A two-helix minibinder against a DUF2383 domain-containing protein from Dyadobacter

The target was a DUF2383 domain-containing protein from Dyadobacter, and the binder was a minibinder of 65 residues. Every structure and every binding outcome below was computed, not measured, and any of them could be mistaken.

Target sequence: MENLHQFVSDIVRLWSLHQYRESLYKQAMTLENLGSLRRSCSQGYMISILFKKEILWIYDQVKSTLDDGDIQNCKMKQGLHTIIFSSEDESSITDMILEQENKTIRLYKSLLTNINLTHDASEILSEHLEKLNDINFNLKNQLIAKMPASQFIIQNAVA

Starting design: MKKYREKREKFWDMLQAFNAVFDKDDYDPPHDGDPDDRYDEIVEELEKLLRELLDEDEDDEDDDE

Here is the predicted structure of the unmutated complex.
């Protein structure tokens, strides 16, 4: 009971993270002077919409195992998020985005170890995590490109 | 779910093509900090295709448009 309730609650949290990511990316991509980050934001926006929908599918499969009262505590809440950017420079926006991406990735990793996970849900979450890792890699590369030359030399040695 | 998987792959292909549009053929970059209208137009087109992908998989939502 507690394990299943927590699992469903984490699925709702994951959906909410994608809804927040959707709002964050949509509003970020309208900012001026983001360079290549703007394209990353547009991709993150559209990917967030797709992943949010696929998480809703997992929720729909799992919620049938909860009582109506429990469902009400675990329901997904529609809403637009207003994003307040404390700074509009590319580095600050990238850090803000990475914070949310890392939070989302951590939740995926936690969910993928959950014993209540069905095979179909595990496949969906694993595909999502793979794409999120790609996004994270690209964002980190954009930050490295802004770093001093010594940091850039380390990146080249790995290639 | 065969229809959904095909549309999902089409979306991923379009996202890859979006990255290629940044190449110089038809891309006219903005000047003086103005919004990039061509970029925004392409993003809007991709968003519409994504919504159609998700809405067509659930027939109920197509009725609103």
């Amino acid at each position: 009971m507690e394990n299943l309730h927590q699992f469903v609650s984490d699925i709702v949290r994951l959906w909410s993270l994608h809804q927040y990511r959707e709002s964050l990316y949509k509003q970020a991509m309208t900012l001026e002077n983001l360079g290549s980050l703007r394209r990353s934001c547009s991709q993150g926006y559209m990917i967030s919409i797709l992943f949010k929908k696929e998480i809703l599918w997992i929720y729909d499969q799992v919620k049938s195992t909860l009582d109506d009262g429990d469902i009400q505590n675990c329901k997904m809440k529609q809403g637009l998020h207003t994003i307040i950017f404390s700074s509009e420079d590319e580095s600050s926006i990238t850090d803000m985005i990475l914070e949310q991406e890392n939070k989302t990735i951590r939740l995926y990793k936690s969910l993928l170890t959950n014993i209540n996970l069905t095979h179909d849900a595990s496949e969906i979450l694993s595909e999502h995590l793979e794409k999120l890792n790609d996004i994270n890699f690209n964002l980190k590369n954009q930050l490295i490109a802004k770093m001093p030359a010594s940091q850039f030399i380390i990146q080249n040695a790995v290639a | 779910m065969k229809k959904y998987r095909e549309k999902r792959e089409k979306f991923w292909d379009m996202l890859q093509a979006f990255n290629a549009v940044f190449d110089k053929d038809d891309y006219d970059p903005p000047h003086d900090g103005d919004p990039d209208d061509r970029y925004d137009e392409i993003v809007e087109e991709l968003e519409k295709l994504l919504r159609e992908l998700l809405d067509e998989d659930e027939d109920d939502e197509d009725d609103d448009e």

The site lay on helices of the target. Its middle was largely hydrophobic, with M46, I47, I49, L50 and F51, and charged residues surrounded it: E54, E127 and K131 on one side, R38 and R39 on another, and E22, K26 and K53 nearby. The starting design met this surface with two helices. On helix 1, Y4 and R8 sat by the target's E54, F11, W12 and L15 covered the hydrophobic middle, and F18, N19 and F22 lay near R39. On helix 2, Y39 and D40 faced R38, L46 and L50 rested against M46, and L54 and E58 reached K53. This was the first working design.

1. The first trial joined three swaps, N19K/L46S/L54N. The N19K/L46S/L54N variant's grip on the target was predicted to be looser than before, so the working design stayed as it was. N19 had hydrogen-bonded to the target's R39 and Q43, L46 had packed against M46, and L54 had covered I49 and K53. The variant's modelled placement was too uncertain for its new contacts to be read. Two of the swaps put polar side chains where leucines had met hydrophobic residues, and the third brought a positive charge near R39; any of these may have hurt, and the trial could not separate them.

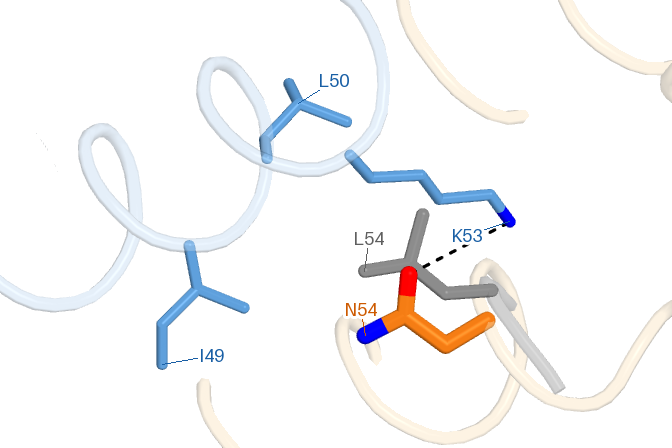
Close-up of L54N, with the old side chain in gray, the new one in orange and the target's I49, L50 and K53 in blue. Only one of the repeated predictions is pictured each time, with dashes for its possible hydrogen bonds; the discussion ignores those that don't recur across predictions.

2. The next trial combined P35Y/Y39F/L46K, all on helix 2. Scored by prediction, the P35Y/Y39F/L46K variant drew the verdict inconsequential, and the working design was kept. Position 35 had no steady contact with the target before or after. Y39 had hydrogen-bonded to the backbone of R38 and to S42; F39 lost both bonds but still packed on R38, R39 and S42. K46 continued to lie against M46, perhaps because the carbon chain of a lysine can cover a methionine much as leucine does.

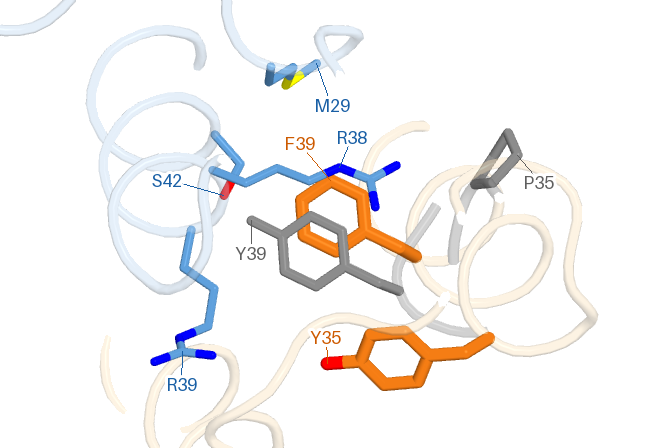
Close-up of P35Y and Y39F beside the target's M29, R38, R39 and S42.

3. This trial made one swap near the start of helix 1, R8K. What R8K produced, where the target was concerned, was unaltered binding, by prediction, and R8 was retained. R8 had formed salt bridges with E54 and E127 and had also packed on L50 and E54. K8 kept both salt bridges but lost the packing. The preserved positive charge probably accounts for the even result.

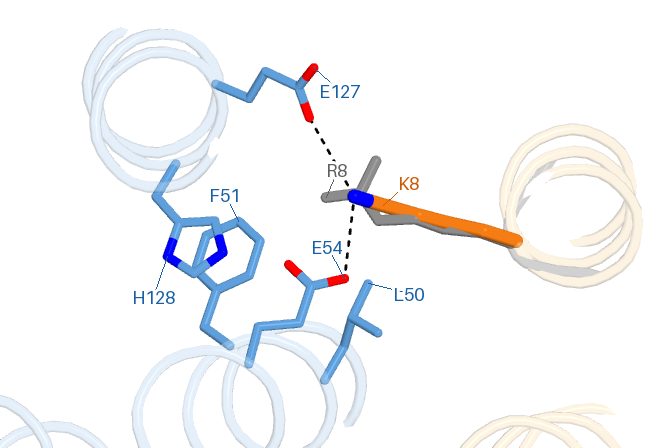
Close-up of R8K beside the target's L50, F51, E54, E127 and H128.

4. Here the single swap was N19S, further along helix 1. The N19S variant's predicted grip on the target was no tighter or looser than before, and N19 stayed in the working design. N19 had made a hydrogen bond to R39 through its own backbone and another to Q43. S19 kept only the bond to Q43. Serine is smaller but still polar, which may be why so little changed.

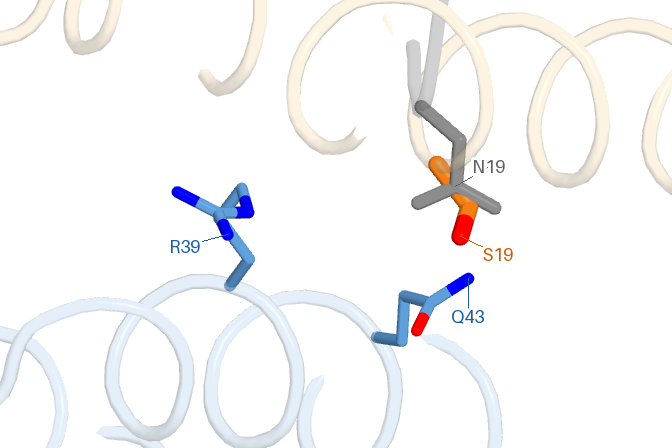
Close-up of N19S beside the target's R39 and Q43.

5. Y39F was now tried alone. Scored by prediction, the Y39F variant was again judged inconsequential, and Y39 remained. The swap removed the tyrosine's hydroxyl, and with it the hydrogen bonds to S42 and to the backbone of R38. The aromatic ring still packed on R38 and R39. That retained packing may have made up for the lost bonds.

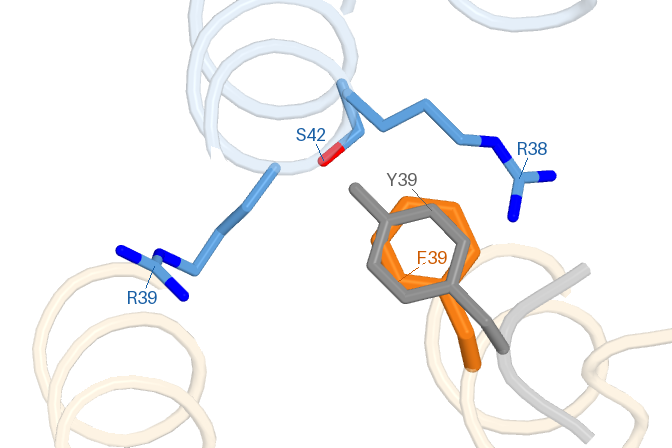
Close-up of Y39F beside the target's R38, R39 and S42.

6. Towards the end of helix 2, the trial was L54I. What L54I produced, where the target was concerned, was predicted to be unaltered binding, and L54 was kept. L54 had packed on the target's I49 and K53, whereas I54 held only K53. Leucine and isoleucine are equal in size and similarly greasy, so a small effect is unsurprising.

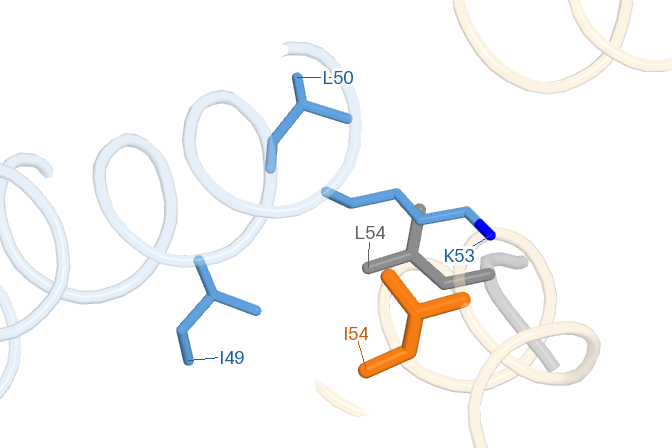
Close-up of L54I beside the target's I49, L50 and K53.

7. This trial replaced the large aromatic residue in the middle of helix 1, W12E. The W12E variant's grip on the target was predicted to be neither tighter nor looser, and W12 stayed. W12 had covered I47, L50, F51 and K131; E12 only grazed L50. R8 also lost its salt bridge with E127, and F11 its packing on L50, while the binder's E47 gained a salt bridge with K26. That one gain hardly seems to balance such losses, so the contacts do not explain the result.

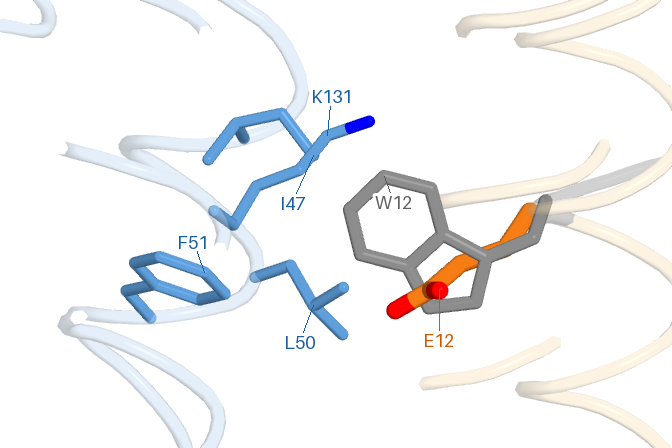
Close-up of W12E beside the target's I47, L50, F51 and K131.

8. Position 8 was revisited with R8H. Scored by prediction, the R8H variant earned the verdict beneficial, and H8 entered the working design. R8's salt bridges with E54 and E127 gave way to a hydrogen bond and packing on E54. Nearby, R5 formed a salt bridge with E127, M1 packed on D120 and Y4 on I124, though Y4 lost its hydrogen bond to E54. The gain may have come from these neighbors taking up new contacts as much as from the histidine itself.

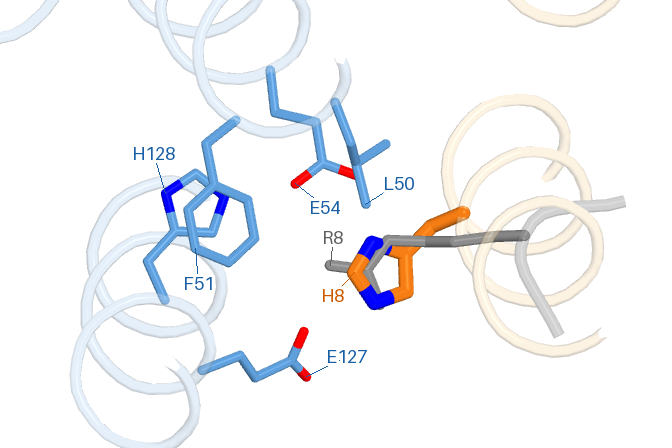
Close-up of R8H beside the target's L50, F51, E54, E127 and H128.

9. Three swaps followed on the new working design, L15M/R51P/E58A. What L15M/R51P/E58A produced, where the target was concerned, was weaker binding, as predicted, and none was carried forward. M15 still packed on M46 but exchanged I47 for Q43. R51 had held E22 by a salt bridge, hydrogen-bonded to Y45 and packed on I49; P51 kept none of this. A58 likewise lost the salt bridge with K53. The loss of two charged partners is a likely cause, though the swaps were not separated.

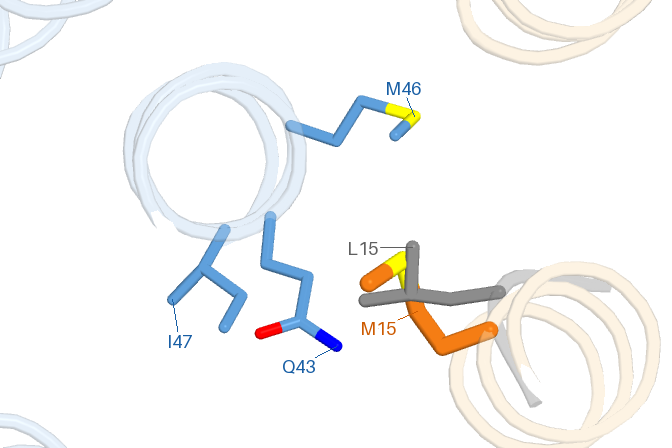
Close-up of L15M beside the target's Q43, M46 and I47.

10. The single swap F18Y came next, on helix 1. The F18Y variant's predicted grip on the target was looser than before, and F18 was kept. F18 had only brushed the target's S42, and Y18 had no steady contact at all. So slight a change in contacts does not explain the drop.

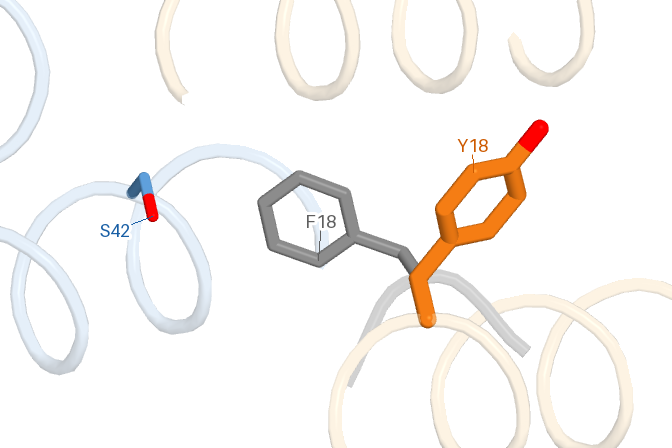
Close-up of F18Y beside the target's S42.

11. This trial joined Y4L/F11A/Y39F. Scored by prediction, the Y4L/F11A/Y39F variant was found beneficial, and all three swaps were carried forward. L4 kept E54 and I124 and added W57. A11 gave up M46 but held L50. F39 lost the hydrogen bond to S42 and packed on M29, R38 and R39. M1 also reached E123 and I124, and H8 hydrogen-bonded to K131. The added hydrophobic packing around L4 and F39 may have helped, but no single swap can be credited; Y39F alone had earlier changed little.

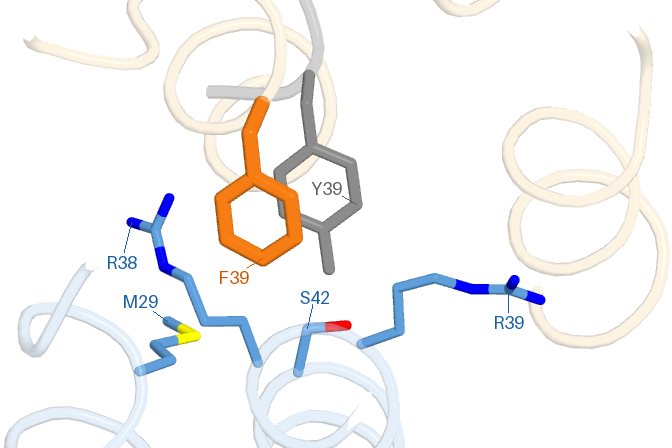
Close-up of Y39F beside the target's M29, R38, R39 and S42.

12. Four swaps were made together, W12E/M14V/F22L/R51L. What W12E/M14V/F22L/R51L produced, where the target was concerned, was much weaker binding in the prediction, and the working design was unchanged. W12 had covered I47, F51 and K131, F22 had packed on R39, and R51 had paired with E22 and packed on I49; M14 had no steady contact. No reliable placement emerged for the variant, so its contacts are unknown. Losing both the tryptophan's bulk and the arginine's charge is a plausible cause, not an isolated one.

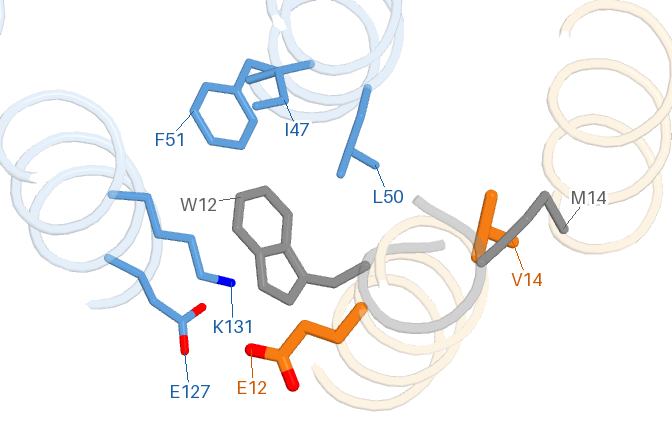
Close-up of W12E and M14V, with the variant laid onto the earlier design's pose, beside the target's I47, L50, F51, E127 and K131.

13. The trial N19D/F22L/L54I touched both helices. The N19D/F22L/L54I variant's grip on the target was predicted to be looser than before, and all three original residues stayed. D19 hydrogen-bonded to Q43 and packed on it, where N19 had only skimmed R39 and Q43. L22 merely grazed R39 and S42, and I54 kept K53 but lost I49 and L50. The reduced packing at positions 22 and 54 may have outweighed the gain at 19.

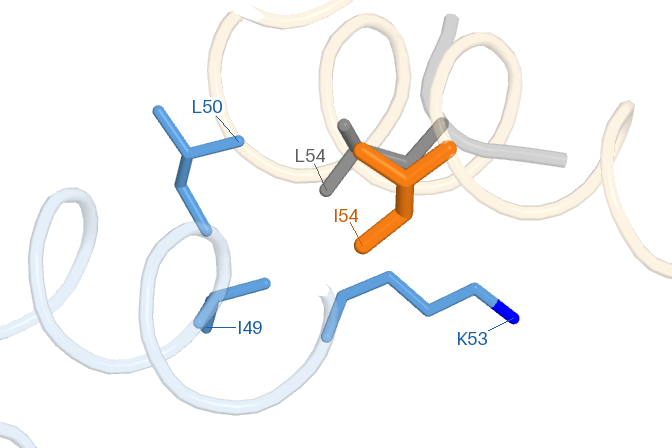
Close-up of L54I beside the target's I49, L50 and K53.

14. The next combination was H8L/F22Y/P35N. Scored by prediction, the H8L/F22Y/P35N variant proved strongly detrimental, and H8, F22 and P35 were retained. H8 had hydrogen-bonded to E54 and K131, F22 had packed on R39, and P35 had scarcely met E32. The variant could not be placed with confidence. Leucine's side chain cannot hydrogen-bond, so its position beside charged residues may have been costly, but the other swaps could also have contributed.

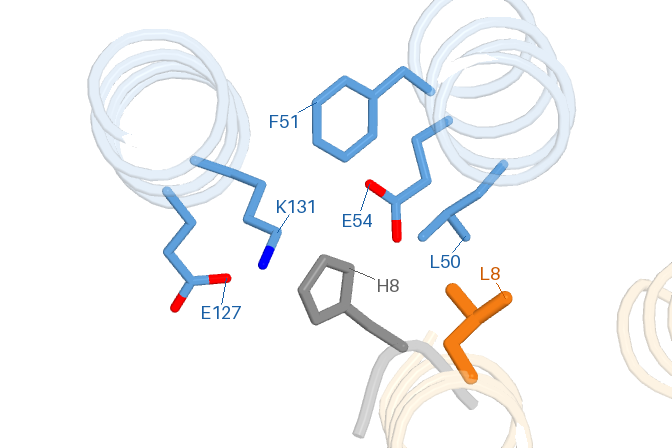
Close-up of H8L beside the target's L50, F51, E54, E127 and K131.

15. Four swaps on helix 1 were joined, L15F/F18Y/N19D/F22L. What L15F/F18Y/N19D/F22L produced, where the target was concerned, was tighter binding, again by prediction, and all four joined the working design. F15 packed on M46, I47 and L50, where L15 had met only M46. D19 formed a salt bridge with R39, alongside hydrogen bonds to R39 from its backbone and to Q43. L22 still packed on R39, and Y18 had no steady contact. The larger ring at 15 and the negative charge at 19 probably helped, although the trial did not isolate either.

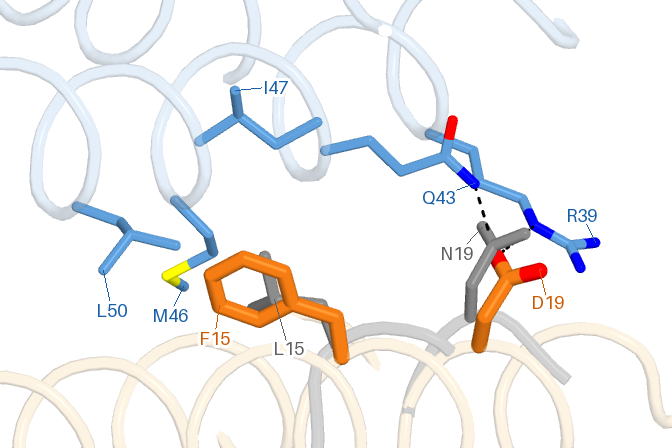
Close-up of L15F and N19D beside the target's R39, Q43, M46, I47 and L50.

16. This trial combined D26E/Y27A/V43F. The D26E/Y27A/V43F variant's predicted grip on the target was tighter than before, and the three swaps were adopted. V43 had packed on M29 and M46; F43 covered these and also K26, S42 and Y45. E26 gained a salt bridge with R39, while position 27 had no steady contact either way. Y18 now hydrogen-bonded to S42. The broader aromatic surface at 43 is a likely contributor, together with the new charge pair at 26.

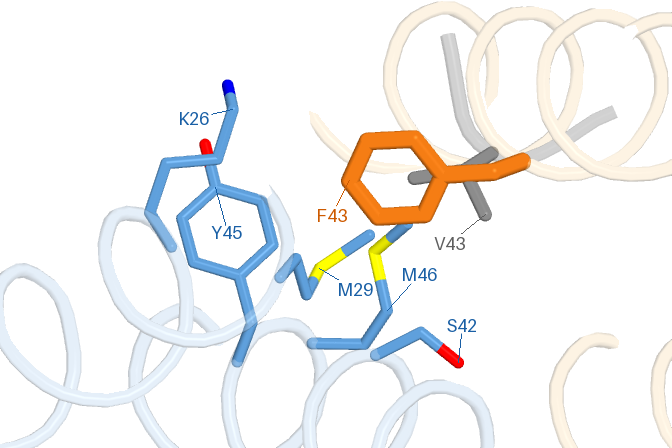
Close-up of V43F beside the target's K26, M29, S42, Y45 and M46.

The working design after trial 16 was the best overall, and it was predicted to bind far better than the starting design.

Final design: MKKLREKHEKAWDMFQAYDAVLDKDEADPPHDGDPDDRFDEIFEELEKLLRELLDEDEDDEDDDE

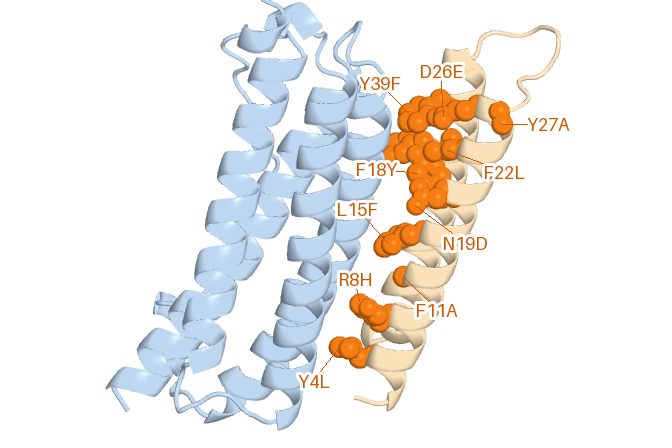
The whole final complex, with the target in pale blue, the binder in pale orange and the side chains that differ from the start as orange spheres.

Taken together, the predictions favored a hydrophobic center with matched charges around it. Binder positions 15 and 43 seemed to suit large aromatic side chains against the target's M46 and its neighbors, though both phenylalanines arrived with other swaps. Position 39 needed an aromatic ring more than a hydroxyl, and leucine served at positions 4, 50 and 54. W12 covered much of the center, yet its importance stayed unsettled, since W12E alone changed little. Near R38 and R39, acids at 19, 23, 26, 36 and 40 were well matched, although N19D appeared in both a weaker and a stronger combination. Histidine was favored at 8, beside E54 and E127; lysine matched arginine there, and leucine appeared only in a much weaker combination. R51 and E58 were best left to pair with E22 and K53. The predictions advised against removing those charges, and against trimming several hydrophobic contacts at once. Positions 18 and 22 gave mixed results that depended on the accompanying swaps.